# Editing a nanobody against a MoaD/ThiS family protein

The target was a MoaD/ThiS family protein from a Candidatus Bathyarchaeota archaeon.

Target sequence: MELSSGSLSGDPMPIRVRVLLLGTFREASGRGEVELRLSTPKATVADVVGELVRAMGERLRRELIDPLSGTPLPTALILLNGVEINNLEGLETEILDGDTLTLLPVVHGG

Starting nanobody, numbered sequentially along the chain: DVQLQASGGGSVQAGGSLRLSCVASQNISSFKYMGWYRQVPGSQRERVALILPNGPAYAGSVEGRFTISRDNAKNSIYLQMNNLKPEDSAVYYCRANSSGNYWGQGTQVTVSS

In silico complex, binder last:
């Protein structure tokens, strides 16, 4: 827990979030983990997903983002520090510096 | 509206213990979740511990040292903080999520080396 780096007078501290990509998301992105830095005073899970798909490319976007809803909810189980976001504020759940977000594909039997 | 009253902060030497309490103005059994957050001036607020219907969740920096608990009869949650370190010094806030997000006023914890 070292929050001393990167803080400057008048500048917002970046939010660092570790994103774990499992299953087909790992395959589509080519990696199982990425650290994102969001230069904003406040961020939500939705913001992290948006930055993730922008950073990781179209293959991940097609796997993660449901084309009808435009969200990852139909395709992914999303955990914030091990807690499913539906138990929090869903996509509007606030992301704090040092959080870990886990994306696991939802598998349907058919 | 939900009112939250946090208490139990204070000064303690490293290695000591403190117990924080947060009392809600209404029945906490209906809340979606409650939790404890902390903030050092000049830093972002940190999520410390949550208590959810399926159990507690902790920040890695406090796991094994802090325990969150709930007493529905007293409309209260608690944070037992053991083996305190100087880096645990902060203002601690309780939070409740129900039909909205509610915050307590905070209680200061100071751990001296």
């Amino acid at each position: 827990m070292e929050l001393s780096s990167g803080s400057l007078s008048g500048d917002p501290m970046p939010i660092r979030v570790r994103v774990l990509l499992l299953g087909t998301f790992r395959e589509a992105s080519g990696r199982g983990e990425v650290e994102l830095r969001l230069s904003t005073p406040k961020a939500t899970v939705a913001d992290v997903v948006g930055e993730l798909v922008r950073a990781m490319g179209e293959r991940l976007r097609r796997e993660l983002i449901d084309p009808l809803s435009g969200t990852p909810l139909p395709t992914a189980l999303i955990l914030l520090n091990g807690v499913e976001i539906n138990n929090l504020e869903g996509l509007e759940t606030e992301i704090l510096d040092g959080d870990t977000l886990t994306l696991l594909p939802v598998v349907h039997g058919g | 509206d939900v009112q939250l009253q946090a208490s139990g902060g204070g000064s303690v030497q490293a290695g000591g213990s403190l117990r924080l309490s947060c009392v809600a103005s209404q029945n906490i059994s209906s809340f979606k979740y409650m939790g404890w957050y902390r903030q050092v001036p000049g830093s972002q607020r940190e999520r410390v511990a949550l208590i959810l219907p399926n159990g507690p969740a902790y920040a890695g920096s406090v796991e094994g040292r802090f325990t969150i608990s709930r007493d529905n009869a007293k409309n209260s949650i608690y944070l037992q903080m053991n083996n305190l370190k100087p880096e645990d010094s902060a203002v601690y806030y309780c939070r409740a999520n129900s039909s909205g997000n509610y915050w307590g006023q905070g209680t200061q914890v100071t751990v001296s080396s």

All structures and changes in binding described here were predicted by computer, not measured experimentally.

## Step 1: p.Leu52Pro and p.Tyr58Trp

The edits p.Leu52Pro and p.Tyr58Trp both lay in the binder's CDR2. Neither old residue had assignable contacts, because the starting design could not be placed reliably on the target.

Predicted binding was greatly improved, and this became the best design so far. Pro52 rested against target Asn87, while Trp58 packed against target Asn81 and hydrogen-bonded to its backbone. The broad indole ring may have helped anchor CDR2, although the contributions of the two edits could not be separated.

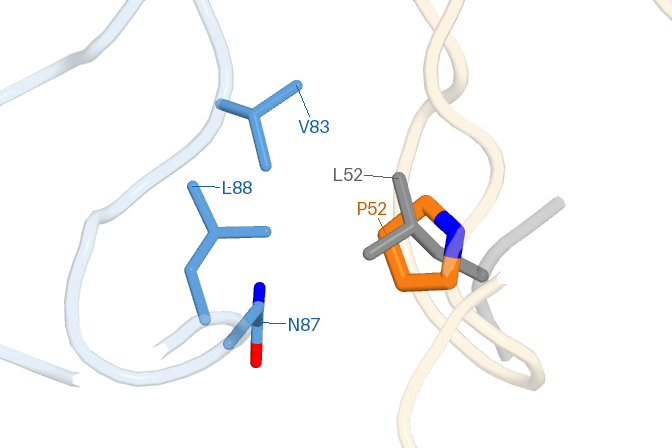
The p.Leu52Pro edit near target Val83, Asn87 and Leu88, with the old side chain gray, the new one orange and target residues blue. Dashes in these pictures mark polar contacts in a single prediction; the text follows the consensus of the predictions, so the two can differ.

## Step 2: p.Leu50Pro and p.Asn97His

In CDR2, p.Leu50Pro replaced a leucine lying against target Val83 and Leu88. In CDR3, p.Asn97His replaced a hydrogen-bond partner of target Glu89.

The predicted effect was strongly negative, and no reliable binding mode remained. Proline may have distorted the backbone, or the bulkier histidine may have fitted poorly beside the glutamate.

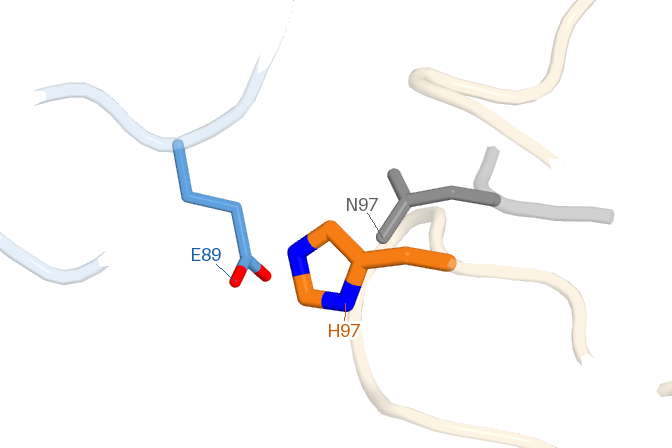
The p.Asn97His edit beside target Glu89.

## Step 3: p.Leu50Tyr and p.Pro52Arg

The edits p.Leu50Tyr and p.Pro52Arg enlarged the binder residues touching target Val83 and Leu88, and target Asn87, respectively.

The modelled interface deteriorated sharply, leaving the nanobody's position uncertain. A phenol ring and a long, charged chain were probably awkward additions to this partly nonpolar patch.

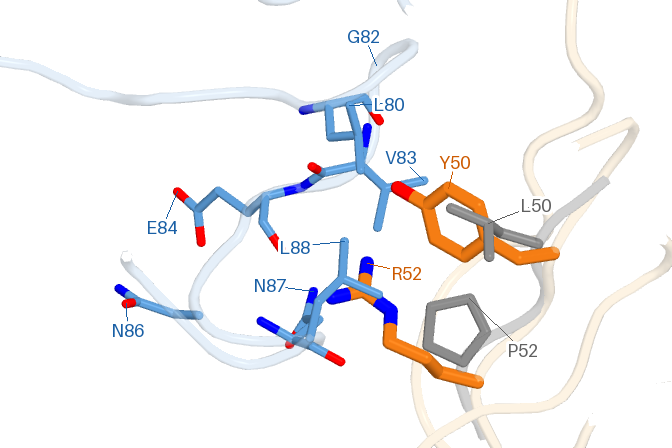
The p.Leu50Tyr and p.Pro52Arg variant overlaid on the earlier pose, near target Val83, Asn87 and Leu88.

## Step 4: p.Trp58Thr and p.Asn101Phe

With p.Trp58Thr, the binder lost the ring that contacted target Asn81. In CDR3, p.Asn101Phe replaced a residue that only grazed target Glu89.

The modelled interaction got much weaker. Phe101 packed against target Glu89, but Thr58 made no consistent contact. Threonine was presumably too short to stand in for the indole.

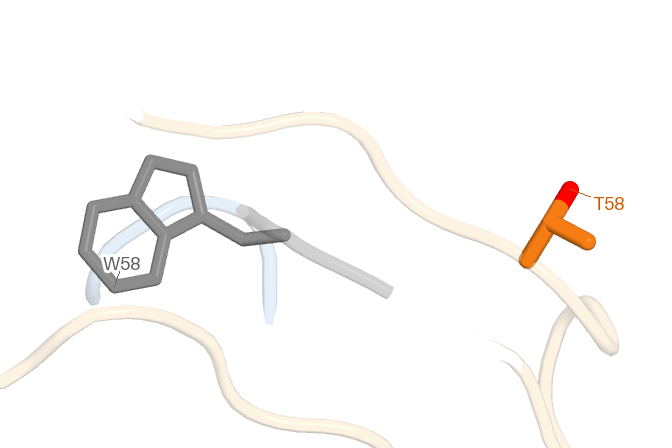
The p.Trp58Thr edit, with the old binder overlaid on the new pose and no target residue near enough to draw.

## Step 5: p.Lys32Leu and p.Trp58Ser

Binder Lys32, in CDR1, packed against target Leu88 and hydrogen-bonded to its backbone. It was changed by p.Lys32Leu, while p.Trp58Ser removed the ring beside target Asn81.

The pair was predicted to destabilize the complex severely, and no dependable pose emerged. Leucine's side chain cannot donate a hydrogen bond and serine offers little surface, so both contacts may have suffered.

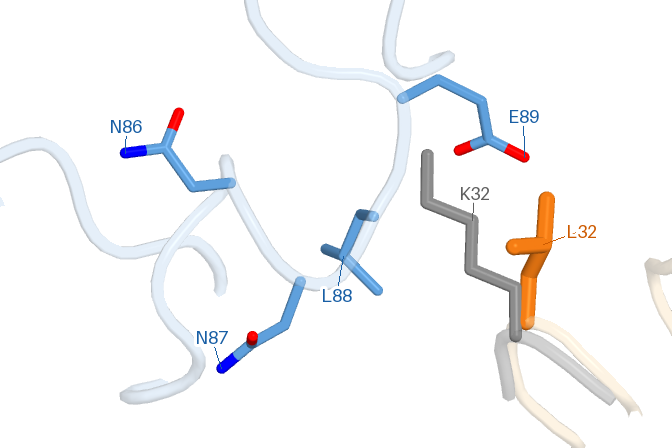
The p.Lys32Leu variant overlaid on the earlier pose, near target Asn86, Asn87, Leu88 and Glu89.

## Step 6: p.Leu50Phe and p.Trp58Phe

The edits p.Leu50Phe and p.Trp58Phe put phenyl rings in place of the leucine touching target Val83 and Leu88 and the tryptophan touching target Asn81.

Predicted binding was greatly reduced, with no well-defined arrangement of the two proteins. Aromatic character alone may have been insufficient at binder position 58, or the added bulk at position 50 may have interfered.

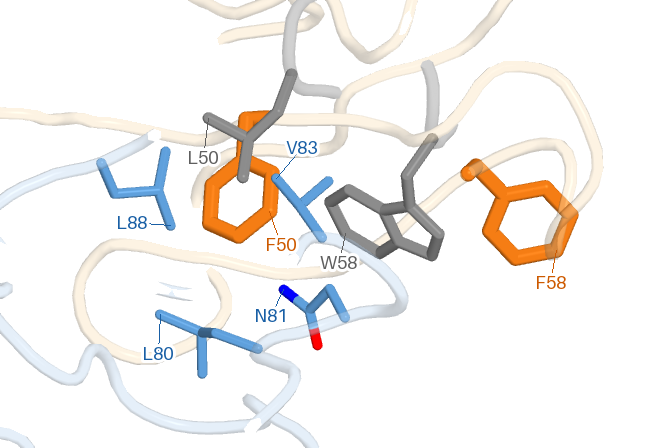
The p.Leu50Phe and p.Trp58Phe edits near target Leu80, Asn81, Val83 and Leu88.

## Step 7: p.Pro56Ala and p.Trp58Ile

In CDR2, p.Pro56Ala changed a residue that brushed target Val83, and p.Trp58Ile changed the partner of target Asn81.

The modelled interface deteriorated badly, and the pose became unreliable. Because the proline had made so little contact, loss of the indole was the likelier cause.

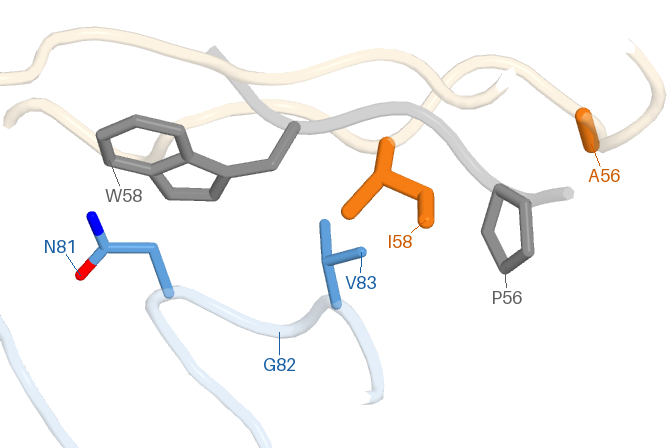
The p.Trp58Ile and p.Pro56Ala edits near target Asn81, Gly82 and Val83.

## Step 8: p.Lys32Asn and p.Leu50Ile

The edit p.Lys32Asn shortened the side chain that reached the backbone of target Leu88. Alongside it, p.Leu50Ile reshaped the one lying against target Val83 and Leu88.

The predicted effect was negative. Asn32 only skimmed target Asn87, and Ile50 retained just target Val83. Both binder positions had let go of target Leu88, suggesting that length and branching mattered around this helical residue.

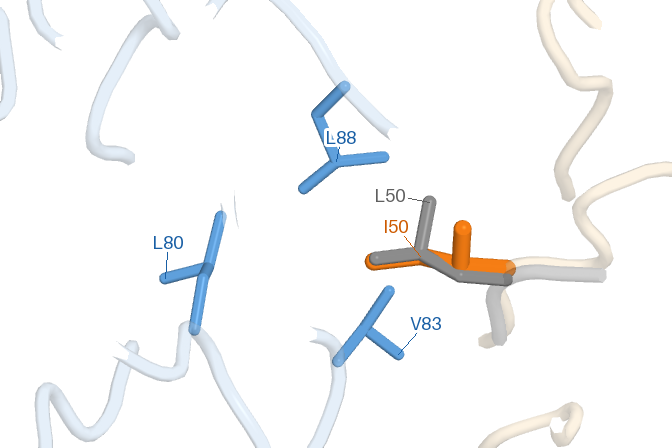
The p.Leu50Ile edit near target Leu80, Val83 and Leu88.

## Step 9: p.Pro52Ala and p.Trp58Ile

Here p.Pro52Ala trimmed the residue resting on target Asn87, and p.Trp58Ile replaced the ring against target Asn81.

The modelled interaction became far weaker, without a trustworthy pose. Ile58 had now fared poorly with different partner edits, which pointed toward the missing tryptophan.

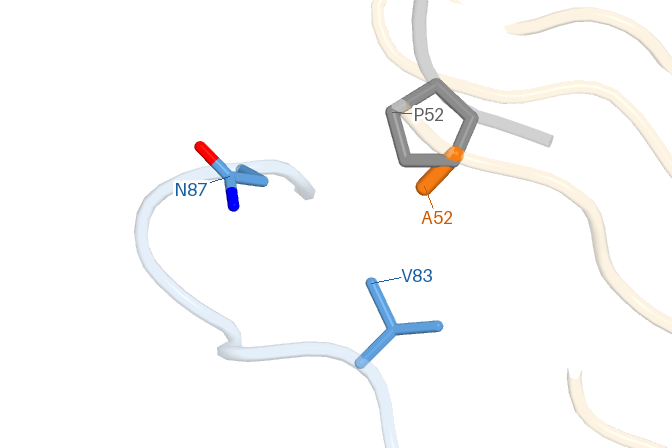
The p.Pro52Ala edit near target Val83 and Asn87.

## Step 10: p.Lys32Ala and p.Trp58Leu

The edits p.Lys32Ala and p.Trp58Leu removed the side chains that hydrogen-bonded to the target backbone at Leu88 and Asn81.

A large reduction in predicted binding followed, and the binder could not be positioned with confidence. These smaller, nonpolar replacements probably supplied neither the reach nor the polar groups of the originals.

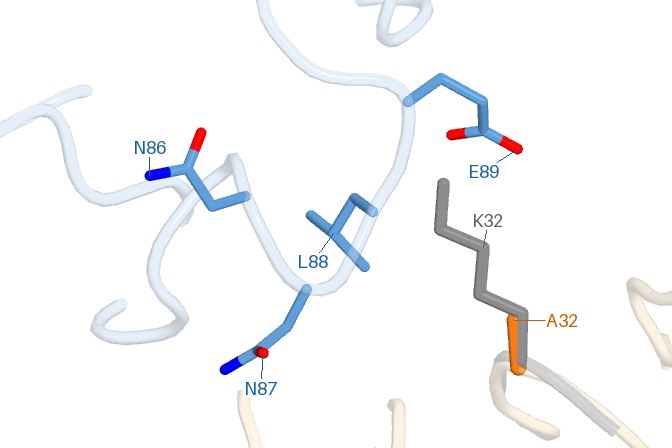
The p.Lys32Ala variant overlaid on the earlier pose, near target Asn86, Asn87, Leu88 and Glu89.

## Step 11: p.Lys32Arg and p.Asn101Ile

The edit p.Lys32Arg kept a positive charge beside target Leu88, while p.Asn101Ile altered the binder's marginal contact with target Glu89.

Together they were predicted to destabilize the complex greatly, and no clear binding mode survived. Arginine's wide guanidinium group may not have fitted where lysine's compact amine had, although Ile101 could also have contributed.

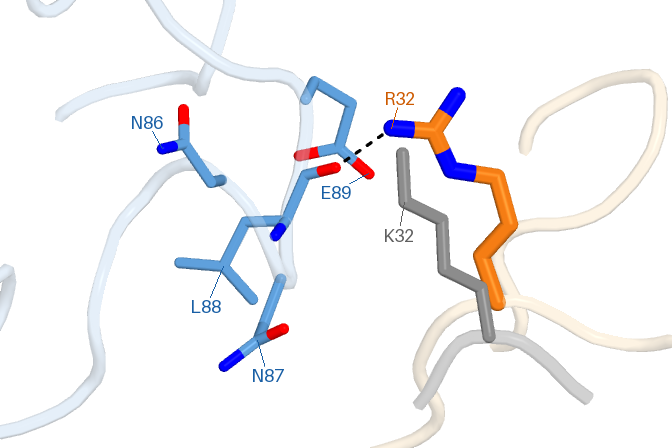
The p.Lys32Arg edit near target Asn86, Asn87, Leu88 and Glu89.

## Step 12: p.Ser29Tyr and p.Pro52Leu

In CDR1, p.Ser29Tyr changed a residue with no lasting target contact. In CDR2, p.Pro52Leu restored the original leucine in place of the proline touching target Asn87.

The modelled interface improved, making this the best design so far. Tyr29 made no consistent contact, but Leu52 spanned target Val83 and Asn87. Binder Leu50 lost target Val83, and framework Gln44 gained a hydrogen bond to the backbone of target Met13. Leucine's reach may have helped, though an indirect effect of Tyr29 remained possible. The result also suggested that Trp58 had driven the gain in step 1.

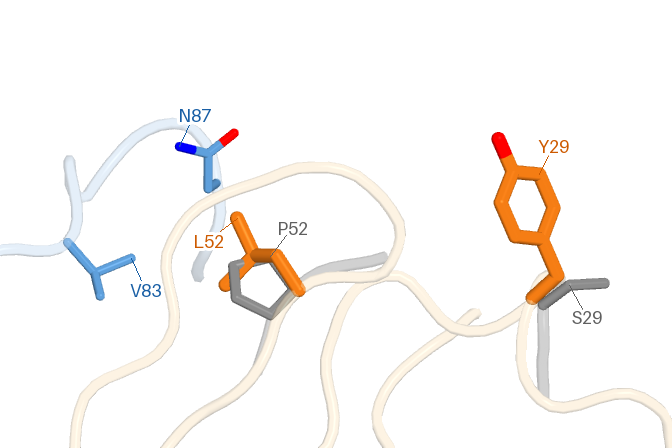
The p.Pro52Leu and p.Ser29Tyr edits, with target Val83 and Asn87.

## Step 13: p.Tyr33Val and p.Leu52Gly

Binder Tyr33, in CDR1, packed against target Leu88 and Glu89 and hydrogen-bonded to the latter. It was shortened by p.Tyr33Val, while p.Leu52Gly removed the side chain covering target Val83 and Asn87.

Predicted binding was drastically reduced, and the pose was no longer well defined. Stripping so much surface from beside the target helix was the probable reason.

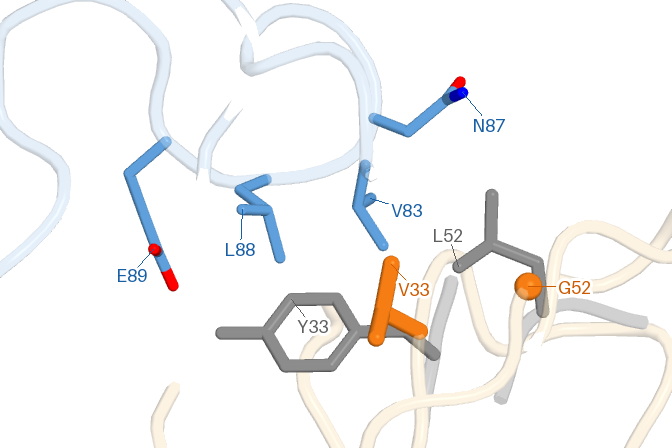
The p.Tyr33Val and p.Leu52Gly edits near target Val83, Asn87, Leu88 and Glu89.

## Step 14: p.Leu50Phe and p.Leu52Ile

The edits p.Leu50Phe and p.Leu52Ile replaced the binder leucine touching target Leu88 and the one touching target Val83 and Asn87.

The predicted effect was strongly negative. Phe50 packed against target Val83 and Leu88, but Ile52 only grazed those residues and target Asn87, and binder Trp58 lost its packing on target Asn81. The new shapes may have nudged CDR2 away from the surface.

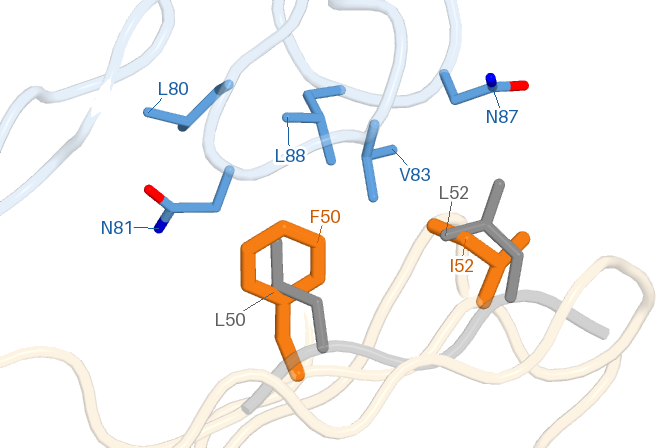
The p.Leu50Phe and p.Leu52Ile edits near target Asn81, Val83, Asn87 and Leu88.

## Step 15: p.Leu52Met and p.Trp58Gln

With p.Leu52Met, an unbranched chain replaced the leucine against target Val83 and Asn87. The accompanying p.Trp58Gln replaced the ring packed on target Asn81.

The modelled interaction got weaker. Met52 kept both contacts and binder Leu50 regained target Val83, but Gln58 lay against that valine instead of target Asn81. Losing the Asn81 contact was the more plausible cause.

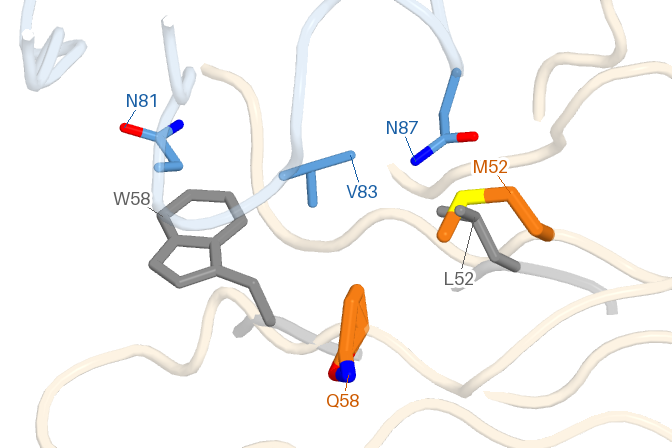
The p.Leu52Met and p.Trp58Gln edits near target Asn81, Val83 and Asn87.

## Step 16: p.Pro56Ala and p.Arg95His

The edit p.Pro56Ala changed the proline that lightly touched target Val83. In CDR3, p.Arg95His replaced an arginine that formed a salt bridge with target Glu89.

The pair was predicted to stabilize the complex and became the best design so far. Neither new residue contacted the target consistently. Binder Asn97 gained packing against target Glu89, and binder Gln44 traded its hydrogen bond to the backbone of target Met13 for packing on that residue. These contacts did not clearly explain the gain, but the salt bridge appeared dispensable.

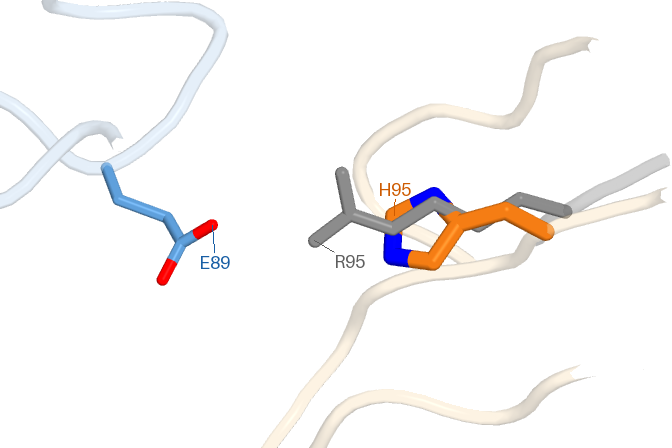
The p.Arg95His edit beside target Glu89.

## Step 17: p.Leu52Gln and p.Trp58Thr

The edits p.Leu52Gln and p.Trp58Thr placed polar side chains where the binder had packed against target Val83 and Asn87, and target Asn81, respectively.

The modelled interface deteriorated greatly, with no convincing pose. Glutamine probably suited the valine less well than leucine had, and threonine again lacked the indole's surface.

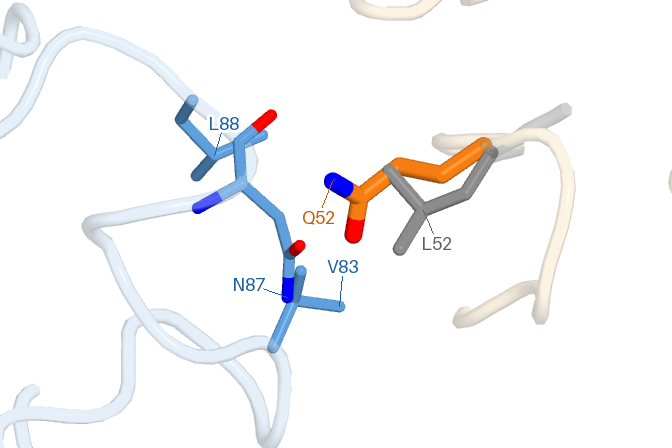
The p.Leu52Gln variant overlaid on the earlier pose, near target Val83, Asn87 and Leu88.

## The best design and the target's preferences

The design from step 16 was the best overall, with a confidently modelled interface and far better predicted binding than the start. It carried p.Ser29Tyr, p.Pro56Ala, p.Tyr58Trp and p.Arg95His.

Final sequence: DVQLQASGGGSVQAGGSLRLSCVASQNIYSFKYMGWYRQVPGSQRERVALILPNGAAWAGSVEGRFTISRDNAKNSIYLQMNNLKPEDSAVYYCHANSSGNYWGQGTQVTVSS

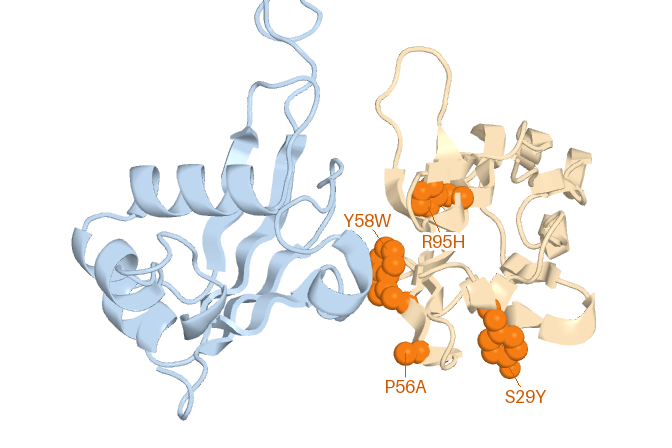
The final complex, with the target pale blue, the binder pale orange and side chains that differ from the start shown as orange spheres.

Because edits always came in pairs, preferences at single positions remained inferences. Around the target helix from Asn86 to Glu89, the predictions favored a long, slender hydrogen-bond donor at binder position 32, where lysine reached the backbone of target Asn86 and Leu88. They also favored binder Tyr33 and Asn97, which combined packing with hydrogen bonds to target Glu89.

In CDR2, the predictions favored leucine at position 50 against target Leu88, leucine at position 52 across target Val83 and Asn87, and tryptophan's broad ring at position 58 against target Asn81.

The binder's framework completed the modelled interface, although it was never edited. Its Tyr37 and Arg47 packed against target Leu96, its Arg45 and Arg47 formed salt bridges with target Glu94 and Asp99, respectively, and its Gln44 met target Met13, Pro14 and Asp97.

The predictions argued against replacing binder Trp58, Lys32 or Leu50, even with similar residues, since every variant that did so fared worse. Very small or polar side chains at binder position 52 also appeared only in poorer designs. Overall, the predictions favored well-fitted packing and hydrogen bonds around target Asn81 to Glu89, with no need for a salt bridge to Glu89.